# Side-chain substitutions in an antibody Fv against a Plasmodiidae Aha1-like domain

A surface that mixes charged side chains, an aromatic ring and exposed loop backbone poses a chemical problem: a binder must replace the water it displaces from polar groups while fitting the nonpolar patches between them. The site studied here was of this kind, formed mainly by helices and loops of an Activator of Hsp90 ATPase homologue 1/2-like C-terminal domain-containing protein from Plasmodiidae. All structures and effects on binding were computed estimates, and none was measured.

Target sequence: MSFTIEEEYYVPPEVLFNAFTDAYTLTRLSRGSPAETDAKVGGKFSLFAGSVYGEFVEIEKPKKIFQKWRFRDWCEDDYSTVTLEFRAVKENHTLLKLTQESIPSKNKFDEGGVLERCRNGWTENLLHNIEVILGYPKKK

Starting Fv: VH: QVQLVESGAEVKKPGSSVKVSCKASGGNFSKSIFSWVRQAPGRGLEWMGRFDPYNGIANYAQNFPGRVTITADKSTSTVYMELRSLTSDDTAVYYCARETLHLAMDVWGQGTMVTVSS VL: AIRMTQSPSTLSASVGDRVTITCRASQTIRNALAWYQQKPGKAPKLLIYDATKLQSGVPSRFSGSGSGTEFTLTISSLQPDDFATYYCQQSYSPTSYTFGQGTRLEIK

Computed backbone of the complex, before any changes:
């Protein structure tokens, strides 16, 4: 299962990119839930005090992040992939394209709604909060 | 509009425990984060810990090693703070507070006076 | 833990004065600072968040400035209602918030 989200922010690509690789900024975006990040190829990350974790597979600063990504309550071998693409559409305007793929249909407790949990987590906990917490204006 | 109403004043003996309740009304309890802050008479504010009802995670100040537990009951929109092994140094007003998205405290309870004496 | 130090401990001023209260952090806290006002027998009231942002309903005579390790709260024209104790609070580490020791503002 997969989905794509596109959002445009009125900041340069490097400013937006850094919000996804800075542990302090990620902690703010999650309303104080601790984040840890080692933003290099093979580096590990953890969000929401370990409820989400994974590793960086590719990093092309400030254009692209490709990572393996999972909730802690997924089956042992279940990983999704997340691709973040940061494209300058003009000066101080960045289009973020977020694609998450290989999302399992159920978690390790046989519960469904996994895709919706991922999508709502991105929109409610991170992408919305980039505007309201960091003050980066969002188009629309 | 959010309101926080705390339980009534308590008088405790040294070595006992106290559990203060904080009932929230208005707003969305499960999406709110709560802190506990105390103030000894004539003294400054001291943060004790925070609790996030959404993910069930608490964080505690290092000044209270193993002595503080913060919990919540979503069905009653109530946050609890328990302080164990009381001494006279724990005599204080205990506040609950709601955090904003900017990790500041914009709504406060009225405070609960806890007096620890023999 | 991040130590927050306020100065002065006590400040006396007249109605109409410009007053400033300072808060210093033991390490950089970027802009993760809030200011509170507390009157005797009352709970604290949030004035400023993110170092410089005015909380809704707070009079515009209050302002905050600074970043990193040095922060100030300014009252541009002191009013009788501003008699209170003022606290800064860091939220840079959400697992260990700390408050400054307070500044008592006395109105002559």
């Amino acid at each position: 299962m997969s989905f794509t989200i596109e959002e445009e922010y009125y900041v340069p690509p490097e400013v937006l990119f850094n919000a996804f690789t800075d542990a302090y900024t990620l902690t703010r975006l999650s309303r104080g839930s601790p984040a840890e990040t080692d933003a290099k190829v093979g580096g590990k990350f953890s969000l929401f005090a370990g409820s989400v974790y994974g590793e960086f597979v590719e990093i092309e600063k400030p254009k692209k992040i490709f990572q393996k990504w999972r909730f802690r309550d997924w089956c042992e071998d279940d990983y999704s992939t997340v691709t973040l693409e940061f494209r300058a559409v003009k000066e101080n305007h960045t289009l973020l394209k977020l694609t998450q793929e290989s999302i399992p249909s159920k978690n390790k407790f046989d519960e469904g709604g996994v895709l919706e949990r991922c999508r709502n987590g991105w929109t409610e906990n991170l992408l919305h909060n980039i505007e309201v917490i960091l003050g980066y204006p969002k188009k629309k | 509009q959010v309101q926080l109403v705390e339980s009534g004043a308590e008088v405790k003996k040294p070595g006992s425990s106290v559990k203060v309740s904080c009932k929230a009304s208005g707003g969305n309890f499960s999406k709110s984060i709560f802190s506990w802050v105390r103030q000894a008479p004539g003294r400054g504010l001291e943060w004790m810990g925070r609790f996030d009802p959404y993910n069930g995670i608490a964080n505690y100040a290092q000044n209270f090693p193993g002595r503080v537990t913060i919990t919540a009951d979503k069905s009653t929109s109530t946050v609890y703070m328990e302080l164990r092994s009381l001494t006279s140094d724990d005599t204080a007003v205990y506040y609950c507070a709601r955090e904003t998205l900017h990790l500041a405290m914009d709504v406060w309870g009225q405070g609960t006076m806890v007096t620890v004496s023999s | 833990a991040i130590r927050m130090t306020q100065s002065p401990s006590t400040l006396s001023a007249s109605v109409g004065d410009r007053v400033t209260i300072t808060c210093r952090a033991s390490q950089t806290i970027r802009n993760a600072l809030a200011w509170y006002q507390q009157k005797p027998g009352k709970a604290p009231k949030l004035l400023i968040y993110d170092a410089t942002k005015l909380q809704s309903g707070v009079p515009s005579r209050f302002s905050g400035s600074g970043s990193g390790t040095e922060f100030t709260l300014t009252i541009s024209s002191l009013q009788p209602d501003d008699f209170a104790t003022y606290y800064c609070q860091q939220s840079y580490s959400p697992t260990s918030y700390t408050f400054g020791q307070g500044t008592r503002l006395e109105i002559k």

Residues are numbered sequentially along each chain. Each candidate was made from, and compared with, the best design up to that point, termed the parent.

## VL R30M

VL R30M was predicted to weaken binding severely. In the parent, this CDR-L1 arginine formed a salt bridge with target Asp22 and packed against target Tyr24. Methionine offers a long side chain but no charge, which may have left the aspartate without a partner. The candidate could not be placed reliably on the target, so its contacts remained unknown.

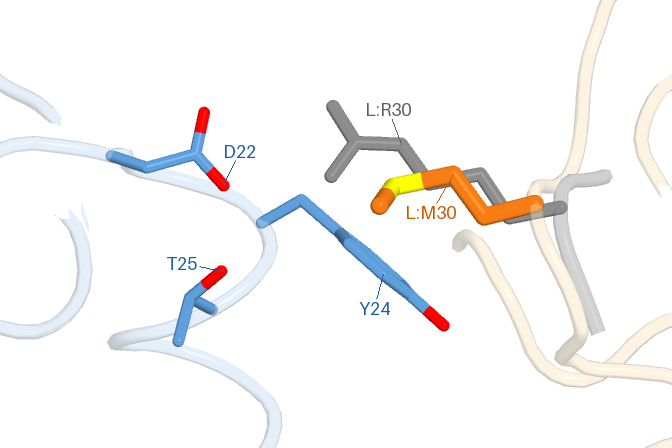
VL R30M near target Asp22, Tyr24 and Thr25, with the old side chain in gray, the new one in orange and target residues in blue. Dashes in these pictures mark polar contacts in a single prediction; the text goes by what most predictions agree on, which may be fewer bonds.

## VH R50T+I57E

On this prediction, VH R50T+I57E made binding much weaker. In CDR-H2, Arg50 had hydrogen-bonded to the backbone of target Arg31 and rested on target Gly32, whereas the shorter threonine kept no stable contact. VH Ile57 had packed against target Ala49, but glutamate only grazed target Phe48 and Ala49, a nonpolar patch ill suited to a carboxylate. The salt bridge from VH Asp52 to target Arg31 also disappeared. Either substitution could have contributed.

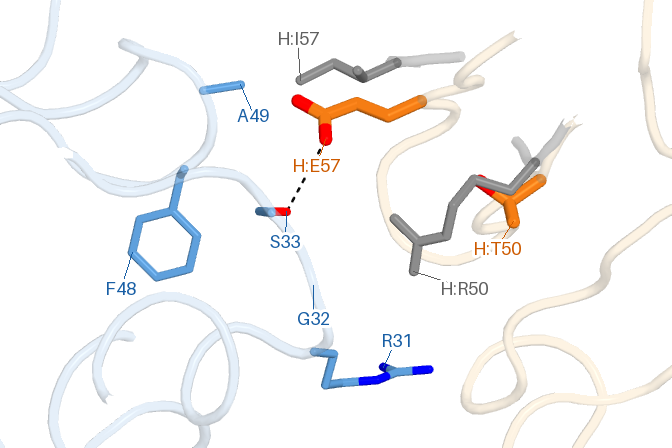
VH R50T+I57E beside target Arg31, Gly32, Phe48 and Ala49.

## VH I33V+N55D+L103R

With VH I33V+N55D+L103R, the candidate likely ranked alongside the parent, although in a different pose. VH position 33 went from packing on target Arg31 to brushing target Arg28. VH Asp55 exchanged the asparagine's hydrogen bond to target Ser33 for hydrogen bonding and packing with target Tyr136.

VH Leu103 had covered target Arg31 and Gly32. Its replacement, arginine, lay close to the like charge of target Arg31, but packed on target Val132 and Ile133 and hydrogen-bonded to the Val132 backbone. Gains and losses apparently balanced, and the parent was retained.

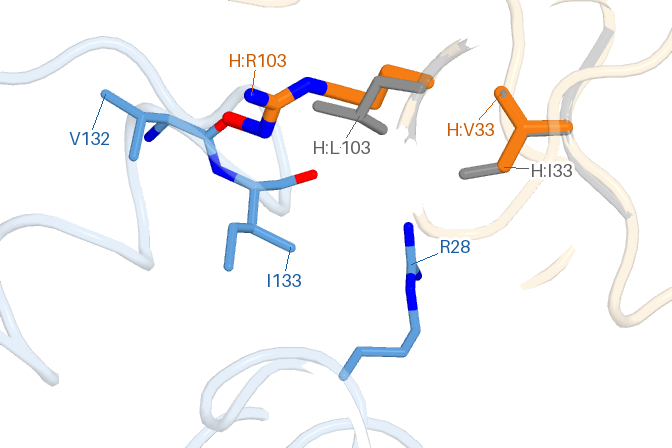
VH I33V and L103R near target Arg28, Val132 and Ile133, with the parent superposed on the new pose.

## VH I33V+R50H+I57V

The predicted verdict on VH I33V+R50H+I57V was reduced binding. Each new side chain was shorter than the old. VH Val33 only skimmed target Arg31, VH His50 lost the backbone hydrogen bond and scarcely reached target Gly32, and VH Val57 fell to marginal contact around target Ala49. New packing of VH Asn59 and VL Pro94 on target Pro34 seemingly did not compensate.

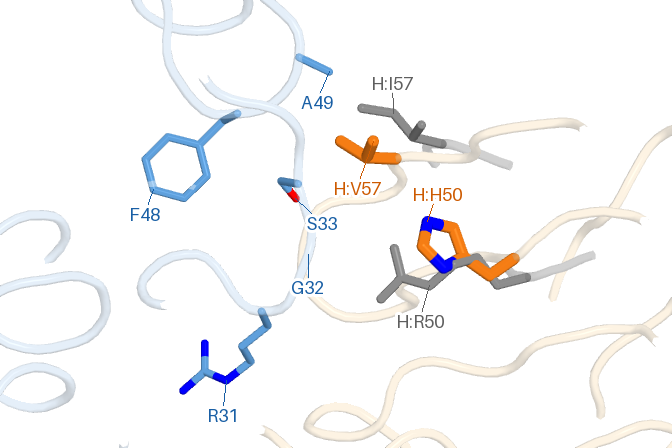
VH R50H and I57V facing target Arg31, Gly32, Ser33, Phe48 and Ala49.

## VL Y92A

For the VL Y92A candidate, binding probably deteriorated. This CDR-L3 tyrosine had packed against target Tyr24, which alanine hardly reached. As the only substitution, it suggested that the broad surface of the ring contributed usefully there.

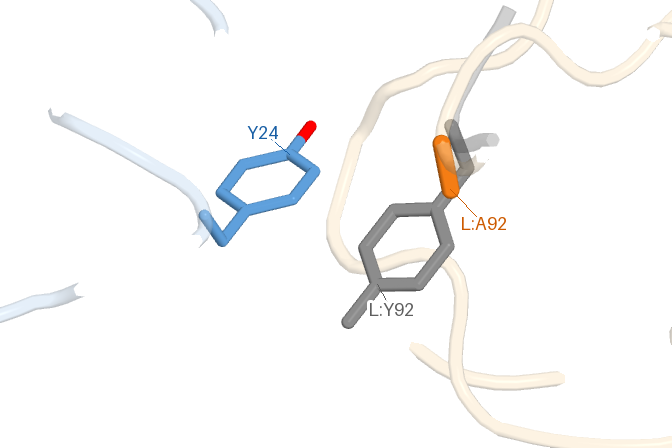
VL Y92A opposite target Tyr24.

## VH K31I+D52S+L101V

Once VH K31I+D52S+L101V was made, the Fv was expected to grip the target more loosely than the parent did. VH Ile31 preserved the backbone hydrogen bond to target Arg31, and VH Val101 still packed on target Arg31 and Ile133. VH Ser52, short and uncharged, lost the aspartate's salt bridge to target Arg31. That was the most visible change, but the combination did not establish it as the cause.

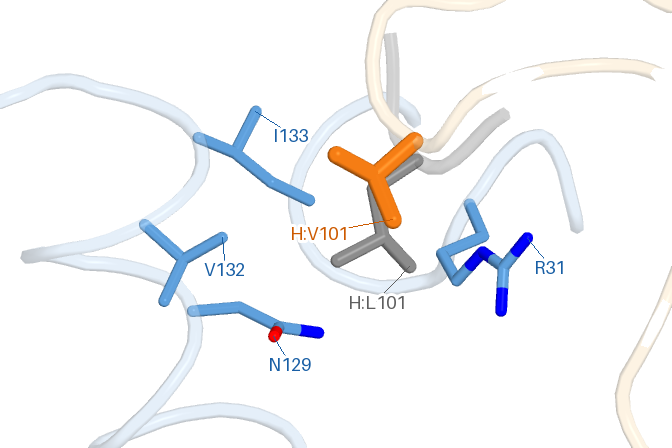
VH L101V among target Arg31, Asn129, Val132 and Ile133.

## VH I33V + VL S91Y

VH I33V + VL S91Y was predicted to improve binding. In CDR-H1, valine reduced the isoleucine's packing on target Arg31 to a light touch. In CDR-L3, Ser91 had made no stable contact, and the larger tyrosine just reached target Arg28. These marginal contacts did not explain the gain, and neither substitution was tested alone. Both were carried forward in the new parent.

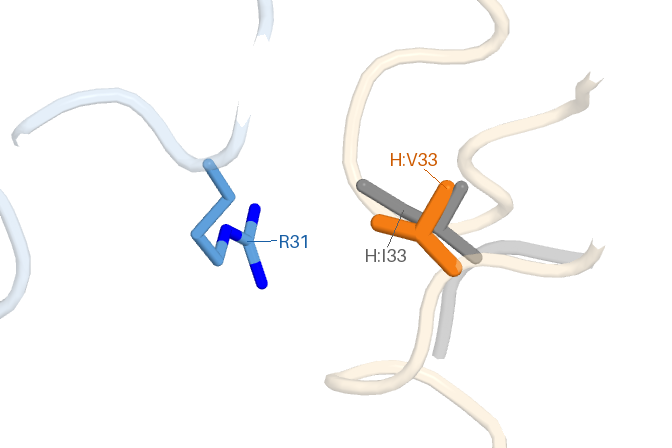
VH I33V next to target Arg31.

## VH Y54N+L103I + VL Y92R

On this prediction, VH Y54N+L103I + VL Y92R made binding far weaker. VH Asn54 lost the tyrosine's faint contacts with target Arg31, Glu124 and Asn125. VH Leu103 had spanned target Arg28, Arg31 and Gly32, while isoleucine, which branches nearer the backbone, retained only Arg28. VL Arg92 still packed on target Tyr24.

Elsewhere, VH Arg50 and Ile57 lost their packing on target Gly32 and Ala49, respectively, and VH Asp52 lost its salt bridge. The pattern suggested a general loosening of VH from the target loops, attributable to no single substitution.

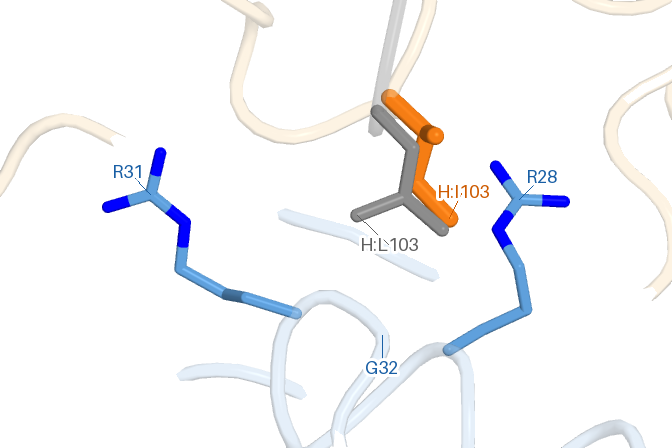
VH L103I against target Arg28, Arg31 and Gly32.

## VH Y54L

With VH Y54L, the candidate likely ranked level with the parent. Leucine packed on target Arg31, replacing the tyrosine's glancing contacts with that residue and with target Glu124 and Asn125. Arginine's hydrocarbon stem can accept a nonpolar neighbour, but this brought no evident advantage, and the parent kept its tyrosine.

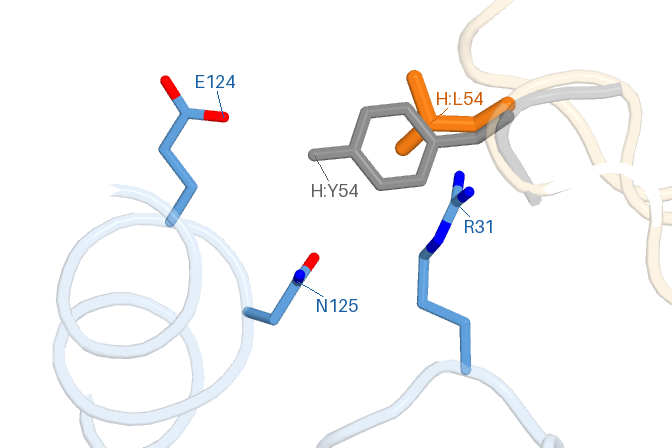
VH Y54L near target Arg31, Glu124 and Asn125.

## VH H102R+L103G + VL R30K

The computed verdict on VH H102R+L103G + VL R30K was sharply reduced binding. In the parent, VH His102 hydrogen-bonded to target Arg28 and packed on target Ile133, VH Leu103 covered target Arg28, Arg31 and Gly32, and VL Arg30 paired with target Asp22. No dependable pose emerged for the candidate. Added positive charge near the target arginines and removal of the leucine side chain were both plausible liabilities, alongside the VL change.

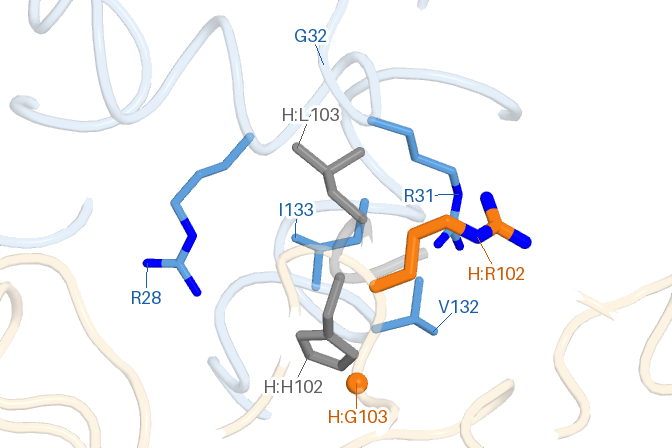
VH H102R and L103G near target Arg28, Arg31, Gly32 and Ile133.

## VL R30K

For VL R30K alone, binding probably deteriorated. Lysine preserved both the salt bridge to target Asp22 and the packing on target Tyr24, so no lost contact accounted for the decline. Arginine's flat guanidinium group may suit a carboxylate and an adjacent ring better than lysine's compact amine does. Given the larger predicted loss with methionine, both charge and shape seemed to matter.

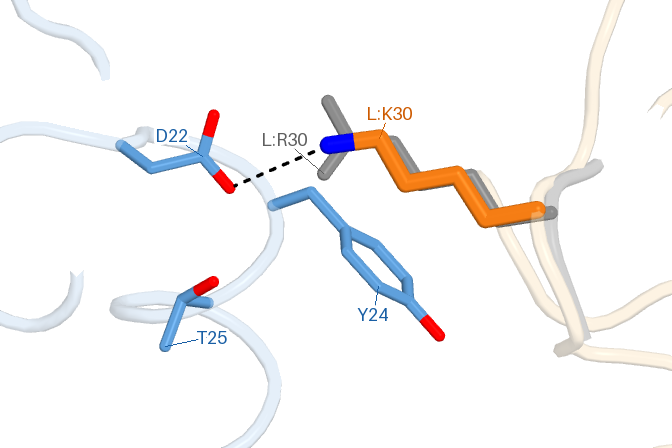
VL R30K beside target Asp22, Tyr24 and Thr25.

## VH L101V

Once VH L101V was made, the Fv was expected to hold the target about as tightly as the parent did. Valine, like leucine, packed on target Arg31 and Ile133. The salt bridge from VH Asp52 to target Arg31 vanished without an apparent net penalty, which cautioned against blaming that bridge alone for the K31I+D52S+L101V result. The substitution was not kept.

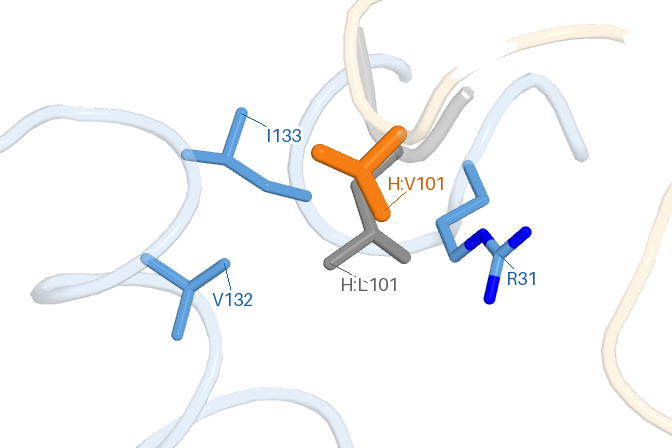
VH L101V beside target Arg31, Val132 and Ile133.

## VL P94T

VL P94T was predicted to strengthen binding. This CDR-L3 proline had packed on target Thr27, Gly32 and Pro34. Threonine gave up the Pro34 contact, kept the others and added a hydrogen bond to the Gly32 backbone. Glycine leaves its main chain accessible, and threonine, unlike proline, can donate hydrogen bonds, which probably explained the gain. This candidate became the parent.

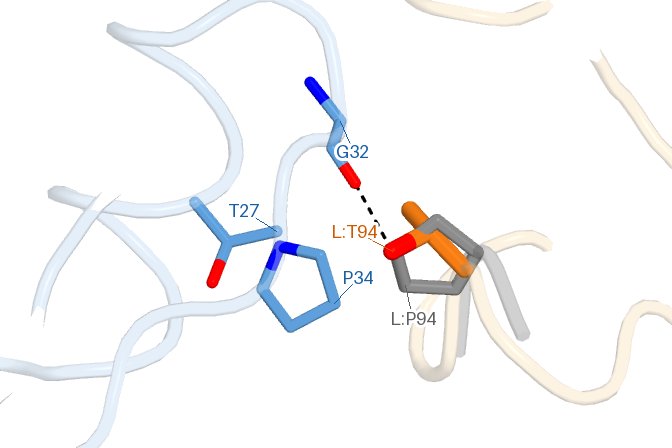
VL P94T at target Thr27, Gly32 and Pro34.

## VL T94A

On this prediction, VL T94A made binding much weaker. Alanine packed only on target Pro34, losing the threonine's hydrogen bond and its packing on target Thr27 and Gly32. Since alanine also lacks proline's ring, the advantage of threonine presumably came from its hydroxyl and branched shape more than from freeing the backbone.

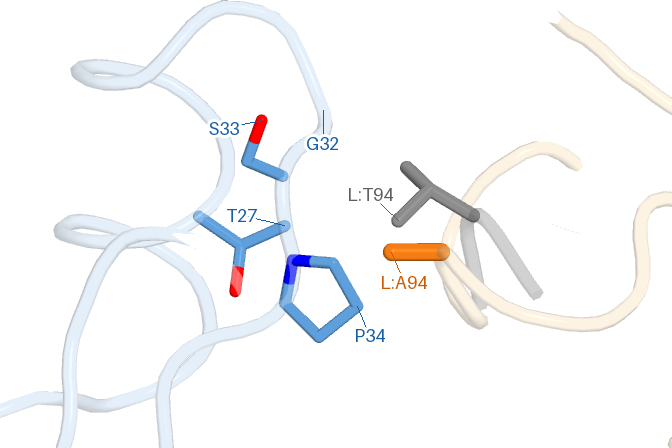
VL T94A near target Thr27, Gly32, Ser33 and Pro34.

## VH K31R+N59V + VL S93D

With VH K31R+N59V + VL S93D, the candidate likely ranked above the parent. VH Arg31 maintained the backbone hydrogen bond to target Arg31, and VL Asp93, like the serine, made no lasting contact. VH Asn59 had only brushed target Gly32 and Pro34, whereas valine packed against the nonpolar Pro34 ring. This was a plausible source of the gain, though it was not isolated. All three substitutions were carried forward.

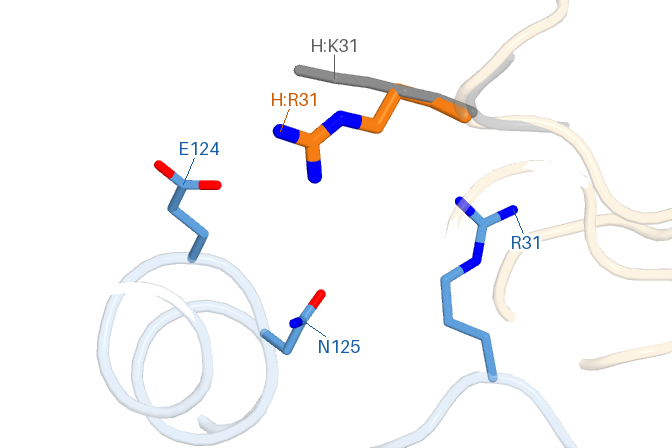
VH K31R near target Arg31, Glu124 and Asn125.

## The resulting design

The best design overall carried VH K31R+I33V+N59V and VL S91Y+S93D+P94T. It had a confidently modelled interface and was predicted to bind far better than the starting Fv.

Final Fv: VH: QVQLVESGAEVKKPGSSVKVSCKASGGNFSRSVFSWVRQAPGRGLEWMGRFDPYNGIAVYAQNFPGRVTITADKSTSTVYMELRSLTSDDTAVYYCARETLHLAMDVWGQGTMVTVSS VL: AIRMTQSPSTLSASVGDRVTITCRASQTIRNALAWYQQKPGKAPKLLIYDATKLQSGVPSRFSGSGSGTEFTLTISSLQPDDFATYYCQQYYDTTSYTFGQGTRLEIK

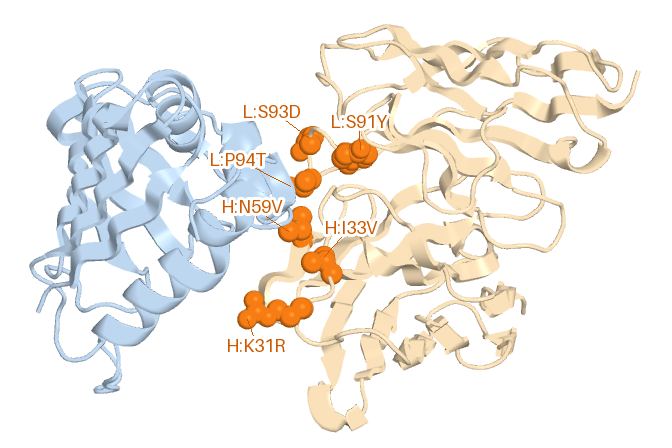
The whole final complex, with the target in pale blue, the Fv in pale orange and side chains differing from the start as orange spheres.

## What the target wanted from a binder

At target Asp22 and Tyr24, the predictions favored arginine at VL 30 and a large side chain, here tyrosine, at VL 92. At target Thr27 and Gly32, they favored threonine at VL 94, able both to pack and to hydrogen-bond. Single substitutions supported each of these preferences.

Other preferences were inferred from combined substitutions or the final model. These were a long hydrogen-bond donor, VH Arg50, for the backbone of target Arg31 and Gly32, and polar partners, VL Asp50 and VH His102, for target Arg28. Nonpolar packing came from VH Leu103 across target Arg28, Arg31 and Gly32, VH Ile57 on target Phe48 and Ala49, and VH Val59 on target Pro34. VH 54 and 101 each tolerated an alternative hydrophobic residue.

The predictions disfavored methionine or lysine at VL 30, alanine at VL 92 or 94, and combinations that shortened VH Arg50 and Ile57 or removed the VH Leu103 side chain.